The nanobody in this walk-through covers a surface made mostly of loops on a bacterial Rieske domain-containing protein. At its centre is a nonpolar run of valine, alanine and proline, bordered by histidines and acidic residues. Nothing here was tested at the bench: the structures and all changes in binding are a model's predictions.

Target sequence: MANFKKIAHINDIPLGKMKSFSLNFENIVICHTEQGFYAVENVCSHDSAPISDGHIDSDGHIVCARHGAKFDCKSGDVKAPPAVVGIETFELKIENDEIYISID

Starting nanobody sequence: QVQLVESGGGLVQAGGSLRLSCAASGFTISEYYLYWYRQAPGKEREWVAAIDVGGGYTRYADSVKGRFTISRDNAKNTVYLQMNSLKPEDTAVYYCNVVKPLSRRLGLEYWGQGTQVTVSA

Modelled complex:
């Protein structure tokens, strides 16, 4: 059974935005997209820039602030260079407007 | 036999231009992200430019932005680097690199052997 811990309230991250959180020595970004909430590690795989310094584009992809690598919020997969590998993702669930994350 | 062969390097005065080419053989570049890297004497290899599969998304290192342009010609199986307003600090061996974009952190990758660019003051 996955071990879920409370990390945020759904109102902490407005639609189309992302925000960083720290939990259990992990630095995590939660994205709020039209499809829901997703979590990724807060490190761009190309240049180690914080993902939280970037933005979500009109296609719903994370755009890294430093060099514009793109990632999918749900899968963490690369959607545009210069990144060559994706970023780690975390499972979320929402209960009573609270966001829970599994990081183990 | 899979090969990437860079060409177009040489000696040029500061302020000049060069166009590098990287011709691929043994595979087609059409599904690959294409990259240029460079390595100056005594320094680590650094990323210079990238272009996506479709060619519409390009990105550049800060040190070359506005001066260098990456392009691809899938019909000729070739990637290019147009280098304008060259500076002595652009002196390096330039390498092309190709990566097939894959999910889950796996990708097919090839490197060229490099072409020397020397920019005199």
């Amino acid at each position: 059974m996955a071990n879920f811990k409370k990390i945020a309230h759904i109102n902490d991250i407005p639609l189309g935005k992302m925000k960083s959180f720290s939990l259990n020595f992990e630095n995590i970004v939660i994205c709020h997209t039209e499809q829901g909430f997703y979590a990724v590690e807060n490190v761009c795989s190309h240049d180690s820039a914080p993902i939280s310094d970037g933005h979500i584009d009109s296609d719903g992809h994370i755009v890294c602030a430093r060099h514009g690598a793109k990632f999918d919020c749900k899968s963490g997969d690369v959607k545009a260079p210069p990144a060559v590998v994706g970023i780690e993702t975390f499972e979320l669930k929402i209960e009573n407007d609270e966001i829970y994350i599994s990081i183990d | 036999q899979v090969q990437l062969v860079e060409s177009g390097g040489g000696l040029v005065q500061a302020g000049g231009s060069l166009r590098l080419s990287c011709a691929a053989s043994g595979f087609t570049i059409s599904e690959y992200y294409l990259y240029w890297y460079r390595q100056a004497p005594g320094k680590e290899r650094e990323w210079v430019a990238a272009i996506d599969v479709g060619g519409g998304y390009t990105r550049y290192a800060d040190s070359v932005k506005g001066r260098f342009t990456i392009s691809r010609d899938n019909a000729k199986n070739t990637v290019y680097l147009q280098m304008n307003s060259l500076k002595p600090e652009d002196t390096a061996v330039y390498y092309c690199n190709v990566v097939k974009p894959l999910s889950r952190r796996l990708g097919l990758e090839y490197w060229g052997q490099g072409t020397q660019v020397t920019v005199s003051a």

Residues are numbered sequentially along each chain, without an antibody numbering scheme. At the outset, binder Tyr33, Tyr35, Ala50, Asp52 and Val99 gather around the target's Val78–Val84 loop, while binder Trp47, Tyr57 and Arg59 also reach the neighbouring patch around target His67. Each step modifies the working design, the best so far, and is judged against it.

## Step 1: Ser103→Gly

Binder Ser103, in CDR3, only grazes target Asp77. With glycine in its place, the nanobody is far more likely to bind, by the model, and this becomes the working design.

Gly103 forms a backbone-to-backbone hydrogen bond with target Val78. Next door, binder Arg104 gains contact with target Gly76 and hydrogen bonds to Asp77 and Gly86. Glycine's small size and conformational freedom probably let CDR3 settle closer.

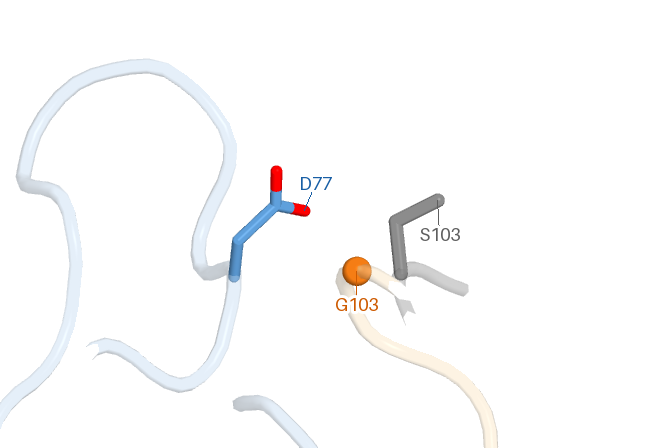
Ser103→Gly near target Asp77, with the old side chain gray, the new one orange and target residues blue. Here and below, any dashes link polar atoms that lie close in one sampled model; a bond that most other predictions lack is treated as absent in the text.

## Step 2: Gly103→Ser and Leu106→Trp

In CDR3, Gly103 holds its backbone bond to target Val78, and Leu106 rests against target Val84. The model rates the double substitution much less likely to bind, so it is dropped.

No reliable placement on the target emerges. Restoring serine presumably undoes the previous gain, and tryptophan's share is unknown.

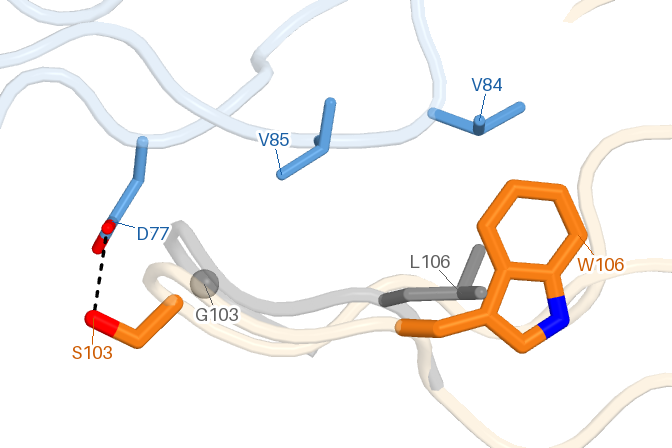
Leu106→Trp and Gly103→Ser, with target Asp77, Val84 and Val85.

## Step 3: Tyr33→Phe and Gly107→Lys

Tyr33, in CDR1, lies against target Val78, Ala80 and Pro81 and hydrogen-bonds to the Ala80 backbone. Gly107, in CDR3, has no lasting contact. Together the substitutions make binding more likely, by the model, and both are kept.

Phe33 retains the nonpolar contacts without the hydrogen bond, and Lys107 reaches target Val84. CDR3 trades contacts: Pro101 meets target Val78 and Arg105 forms a salt bridge with target Glu88, while Gly103 loses its backbone bond and Leu106 leaves target Val84. Neither substitution can be credited alone.

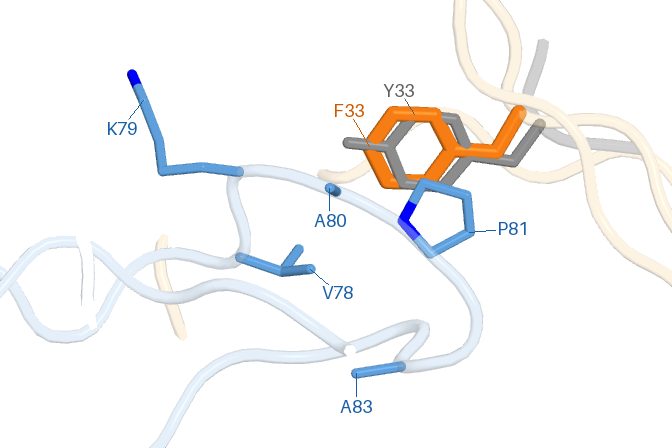
Tyr33→Phe beside target Val78, Ala80 and Pro81.

## Step 4: Phe33→Arg and Pro101→Leu

Both binder residues touch target Val78, and Phe33 also covers Ala80 and Pro81. The predicted chance of binding falls sharply, and the pair is discarded.

The model cannot settle on a bound arrangement. A charge may suit this nonpolar patch poorly, or losing proline may loosen CDR3.

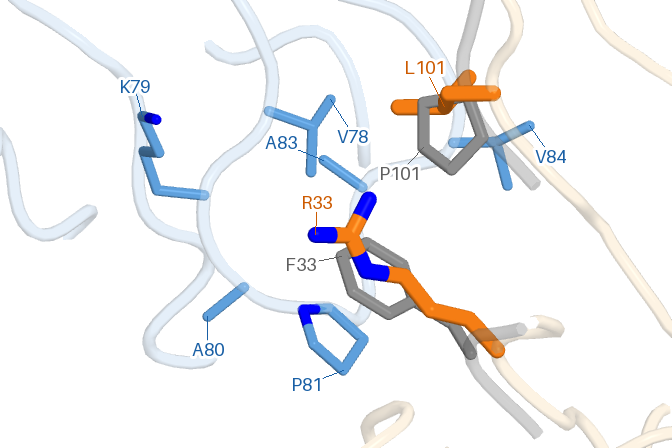
Phe33→Arg and Pro101→Leu along the target loop from Val78 to Val84.

## Step 5: Tyr57→Gln

Tyr57, in CDR2, contacts target Gly68, Lys70 and Ala80 and hydrogen-bonds to the Gly68 backbone. Glutamine leaves the nanobody far less likely to bind, by the model, so tyrosine stays.

The position of the binder becomes uncertain. Glutamine can form hydrogen bonds too, which suggests that tyrosine's broad ring and reach matter here.

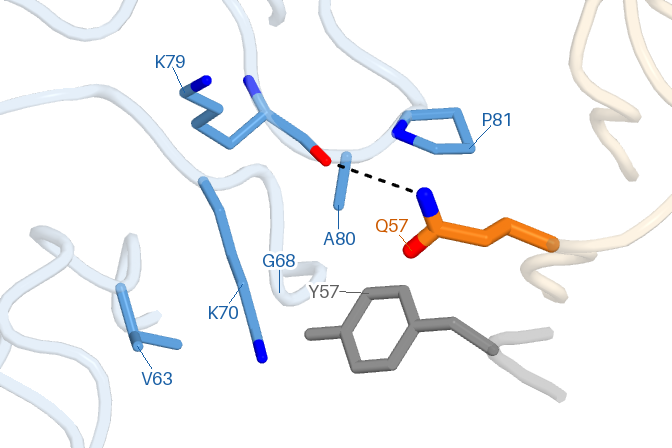
Tyr57→Gln near target Gly68, Lys70 and Ala80.

## Step 6: Phe33→Leu

Binder Phe33 spans target Val78, Ala80 and Pro81. The leucine variant is predicted to be much less likely to bind and is set aside.

Leu33 only brushes target Val78, Pro81 and Ala83. Binder Arg104 also loses its contacts with target Ser75, Gly76 and Glu88. Being nonpolar seems insufficient here, as a flat ring probably covers this patch better than a branched chain.

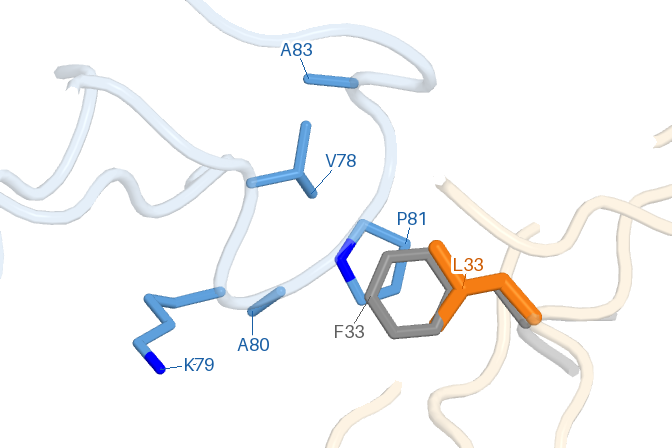
Phe33→Leu beside target Val78, Pro81 and Ala83.

## Step 7: Arg104→Gln

Binder Arg104 touches target Gly76, Gly86 and Ile87, forms a salt bridge with Glu88, and hydrogen-bonds to Thr89 and the Ser75 backbone. Its own backbone bonds to target Asp77 and Gly86. By the model, glutamine makes binding less likely, and arginine is retained.

Gln104 keeps the Asp77 bond and makes one to the backbone of target Ile87, while binder Arg105 picks up a salt bridge with target Glu41. The shorter, neutral side chain apparently cannot replace arginine's network.

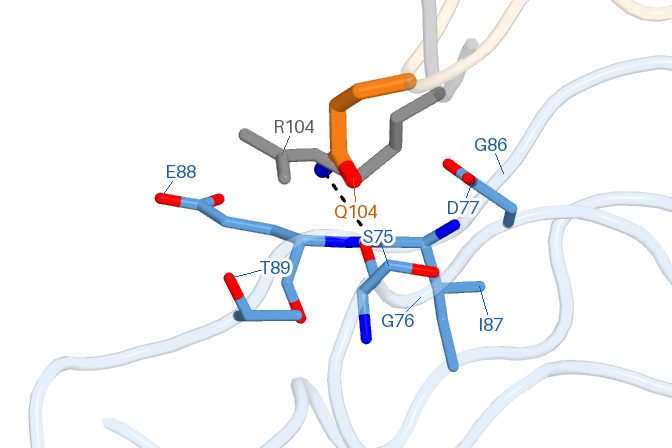
Arg104→Gln between target Ser75–Asp77 and Gly86–Thr89.

## Step 8: Tyr35→Asn

Tyr35, in CDR1, sits against target Pro81, Pro82 and Val84 and hydrogen-bonds to the backbones of Pro82 and Ala83. The asparagine version is less likely to bind in the model and goes no further.

Asn35 makes no persistent contact, probably being too short and polar for this nonpolar surface.

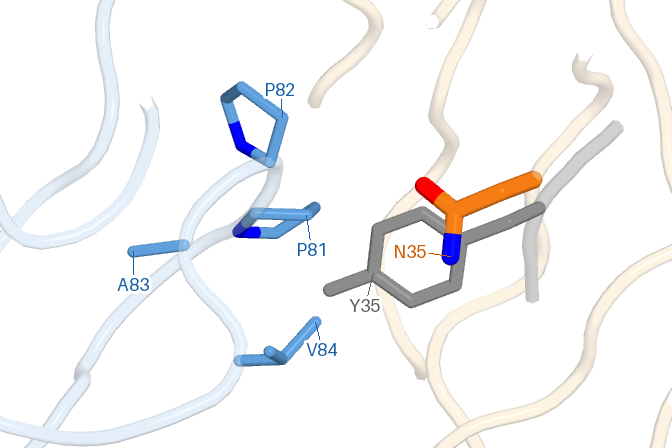
Tyr35→Asn facing target Pro81, Pro82, Ala83 and Val84.

## Step 9: Arg104→Ser

Binder Arg104 links the target's Ser75–Asp77 and Gly86–Thr89 stretches. Serine lowers the modelled likelihood of binding, leaving the working design unchanged.

Ser104 just skims target Asp77, and binder Arg105 again gains target Glu41. Serine presumably lacks the length to span the two stretches.

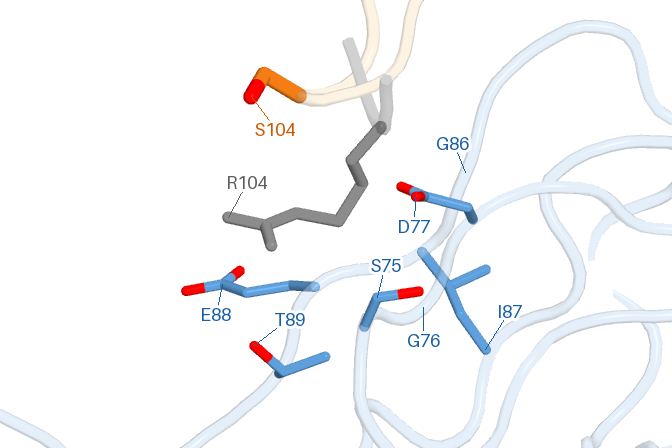
Arg104→Ser with target Ser75–Asp77 and Gly86–Thr89.

## Step 10: Arg105→Asn

Binder Arg105 forms a salt bridge with target Glu88. With asparagine, the design is less likely to bind, by the model, and is rejected.

Asn105 finds no steady partner. Binder Pro101 also loses target Val78, and Arg104 loses target Ser75 and Gly76, so the salt bridge may help hold the whole of CDR3 in place.

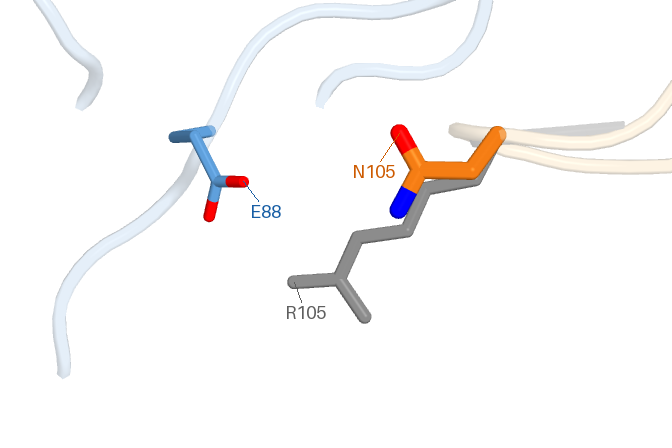
Arg105→Asn near target Glu88.

## Step 11: Asp52→Tyr and Arg104→Leu

Asp52, in CDR2, touches target Pro81, while Arg104 makes its network around target Asp77 and Glu88. Binding becomes far less likely, by the model, and neither substitution is kept.

No dependable complex is predicted. Leucine cannot form arginine's side-chain bonds and tyrosine may crowd Pro81, but their effects cannot be separated.

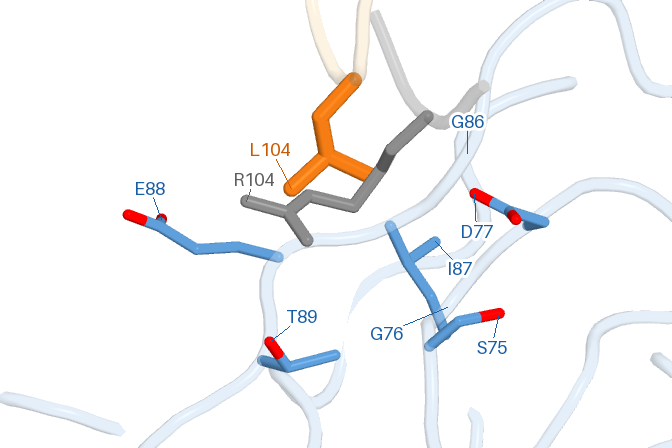
Arg104→Leu amid target Ser75–Asp77 and Gly86–Thr89.

## Step 12: Ala50→Trp and Arg59→His

In CDR2, Ala50 contacts target Pro81 and Pro82, and Arg59 lies along target His67 and Pro82. The model finds this combination much less likely to bind, so the working design stands.

The nanobody shifts on the target. Trp50 touches both prolines and target Val84, and His59 touches Pro81. Binder Phe33 abandons its usual patch for Val84, which binder Pro101 also reaches, and binder Tyr37 hydrogen-bonds to target His46. Tryptophan's bulk may force the move, though histidine could contribute. The new contacts evidently do not compensate.

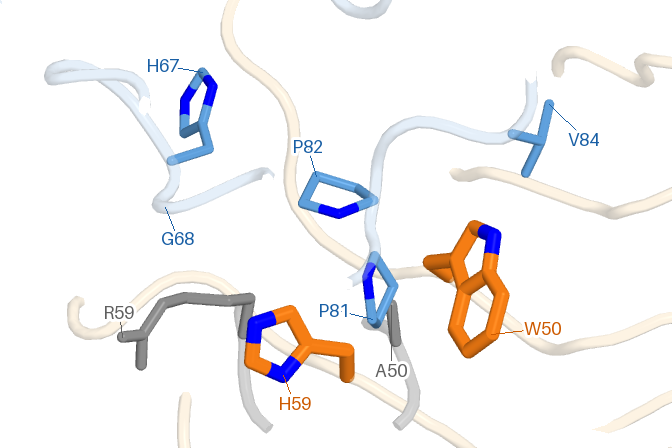
Arg59→His and Ala50→Trp near target His67, Pro81, Pro82 and Val84.

## Step 13: Arg104→Glu

Binder Arg104 pairs with target Glu88 as part of its network. Reversing its charge gives a design that the model considers less likely to bind, and arginine remains.

Glu104 has only a glancing contact with target Asp77, and binder Arg105 swaps target Glu88 for Glu41. Repulsion is plausible, but neutral replacements also fared worse, so losing arginine may be the main cost.

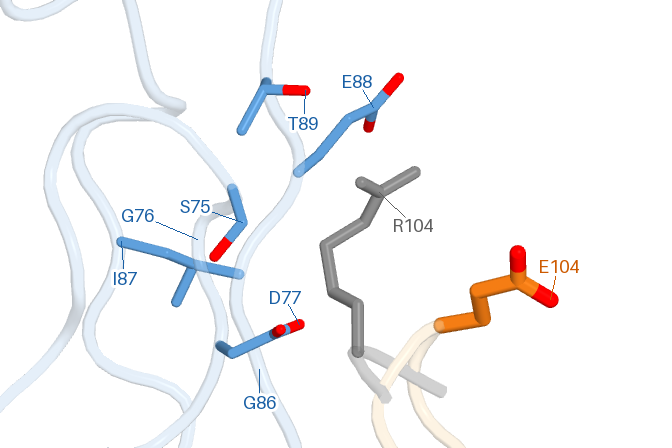
Arg104→Glu near target Asp77 and Glu88.

## Step 14: Arg105→Lys

Binder Arg105 supplies the other salt bridge to target Glu88. Lysine leaves the design about as likely to bind, by the model, and is not adopted.

Lys105 preserves the bridge. Set beside the asparagine result, this suggests that a long, positive side chain is what counts.

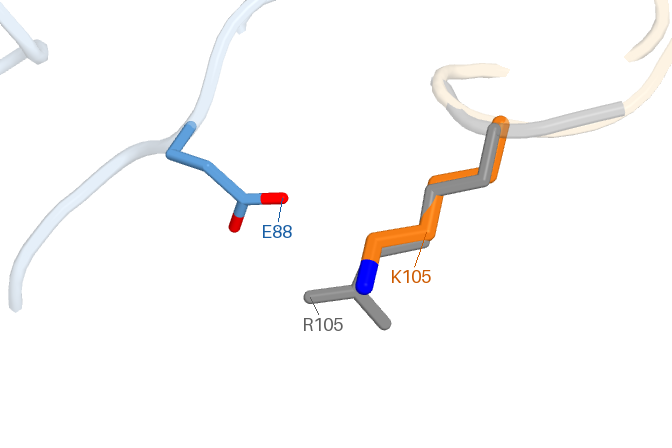
Arg105→Lys beside target Glu88.

## Step 15: Tyr35→Leu

Binder Tyr35 combines contact with target Pro81, Pro82 and Val84 with hydrogen bonds to the target backbone. The leucine variant is more likely to bind, by the model, and becomes the working design.

Leu35 touches only target Pro82 and Val84, with no hydrogen bonds, so the contacts alone do not explain the gain. Given asparagine's result, nonpolar fit may matter more here than hydrogen bonding.

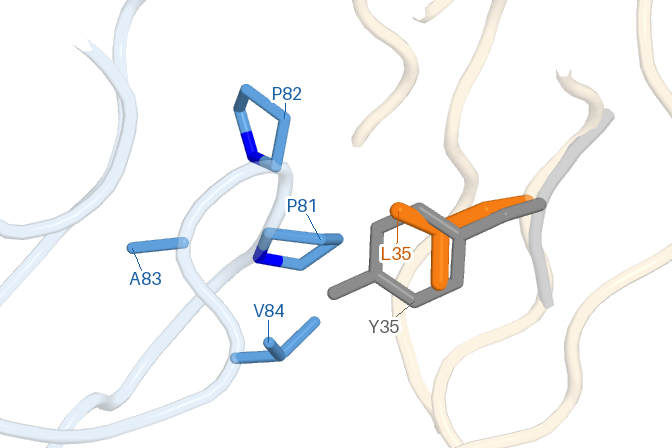
Tyr35→Leu facing target Pro82 and Val84.

## Step 16: Val99→Phe and Arg105→Asn

In CDR3, Val99 contacts target Val84, and Arg105 lies against target Glu88, forming its salt bridge. This pair is far less likely to bind, according to the model, and is not carried forward.

Phe99 still touches Val84, but Asn105 has no stable contact. Binder Pro101, Arg104 and Lys107 lose target Val78, Gly76 and Val85, respectively. Asparagine alone cost less in an earlier working design, so phenylalanine's bulk may add to the harm.

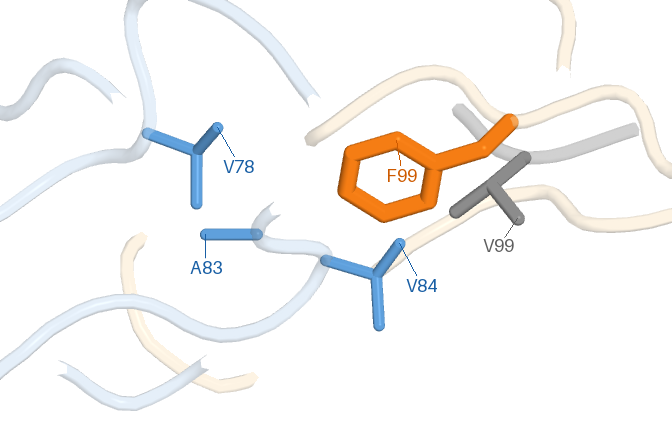
Val99→Phe near target Val78, Ala83 and Val84.

## The resulting design

The best design overall comes from step 15 and carries Tyr33→Phe, Tyr35→Leu, Ser103→Gly and Gly107→Lys. By the model, it is far more likely to bind than the starting nanobody, and its interface is predicted with confidence.

Final sequence: QVQLVESGGGLVQAGGSLRLSCAASGFTISEYFLLWYRQAPGKEREWVAAIDVGGGYTRYADSVKGRFTISRDNAKNTVYLQMNSLKPEDTAVYYCNVVKPLGRRLKLEYWGQGTQVTVSA

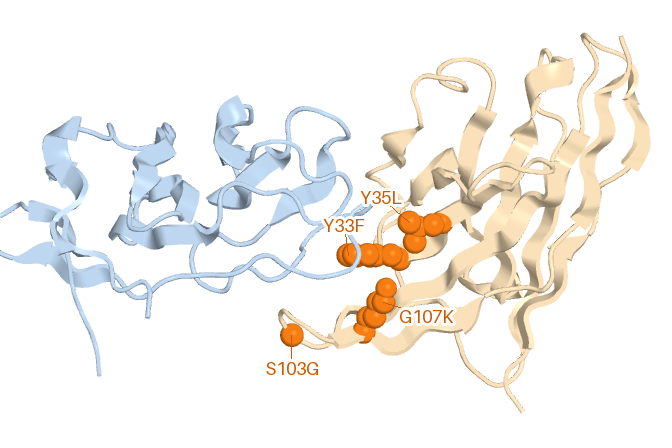
The whole final complex, with the target pale blue, the binder pale orange and the side chains that differ from the start as orange spheres.

## What this target wants from a binder

The predictions favor close nonpolar cover over the target's Val78–Val84 loop, with an aromatic ring at binder position 33 and leucine at 35. Binder Ala50, Asp52, Val99 and Pro101 complete that cover, though they were changed only in pairs. On one flank, binder Tyr57 appears important against target Gly68, Lys70 and Ala80, with Arg59 and the untested Trp47 meeting target His67 and Pro82.

On the other flank, the model prefers glycine at binder position 103, arginine at 104 to link target Ser75–Asp77 with Gly86–Thr89, and arginine or lysine at 105 to pair with target Glu88.

The predictions argue against losing the rings at binder positions 33 and 57, placing a small polar residue at 35, or removing the positive side chains at 104 and 105. Less certainly, they also discourage bulky aromatics at 50, 52 and 99.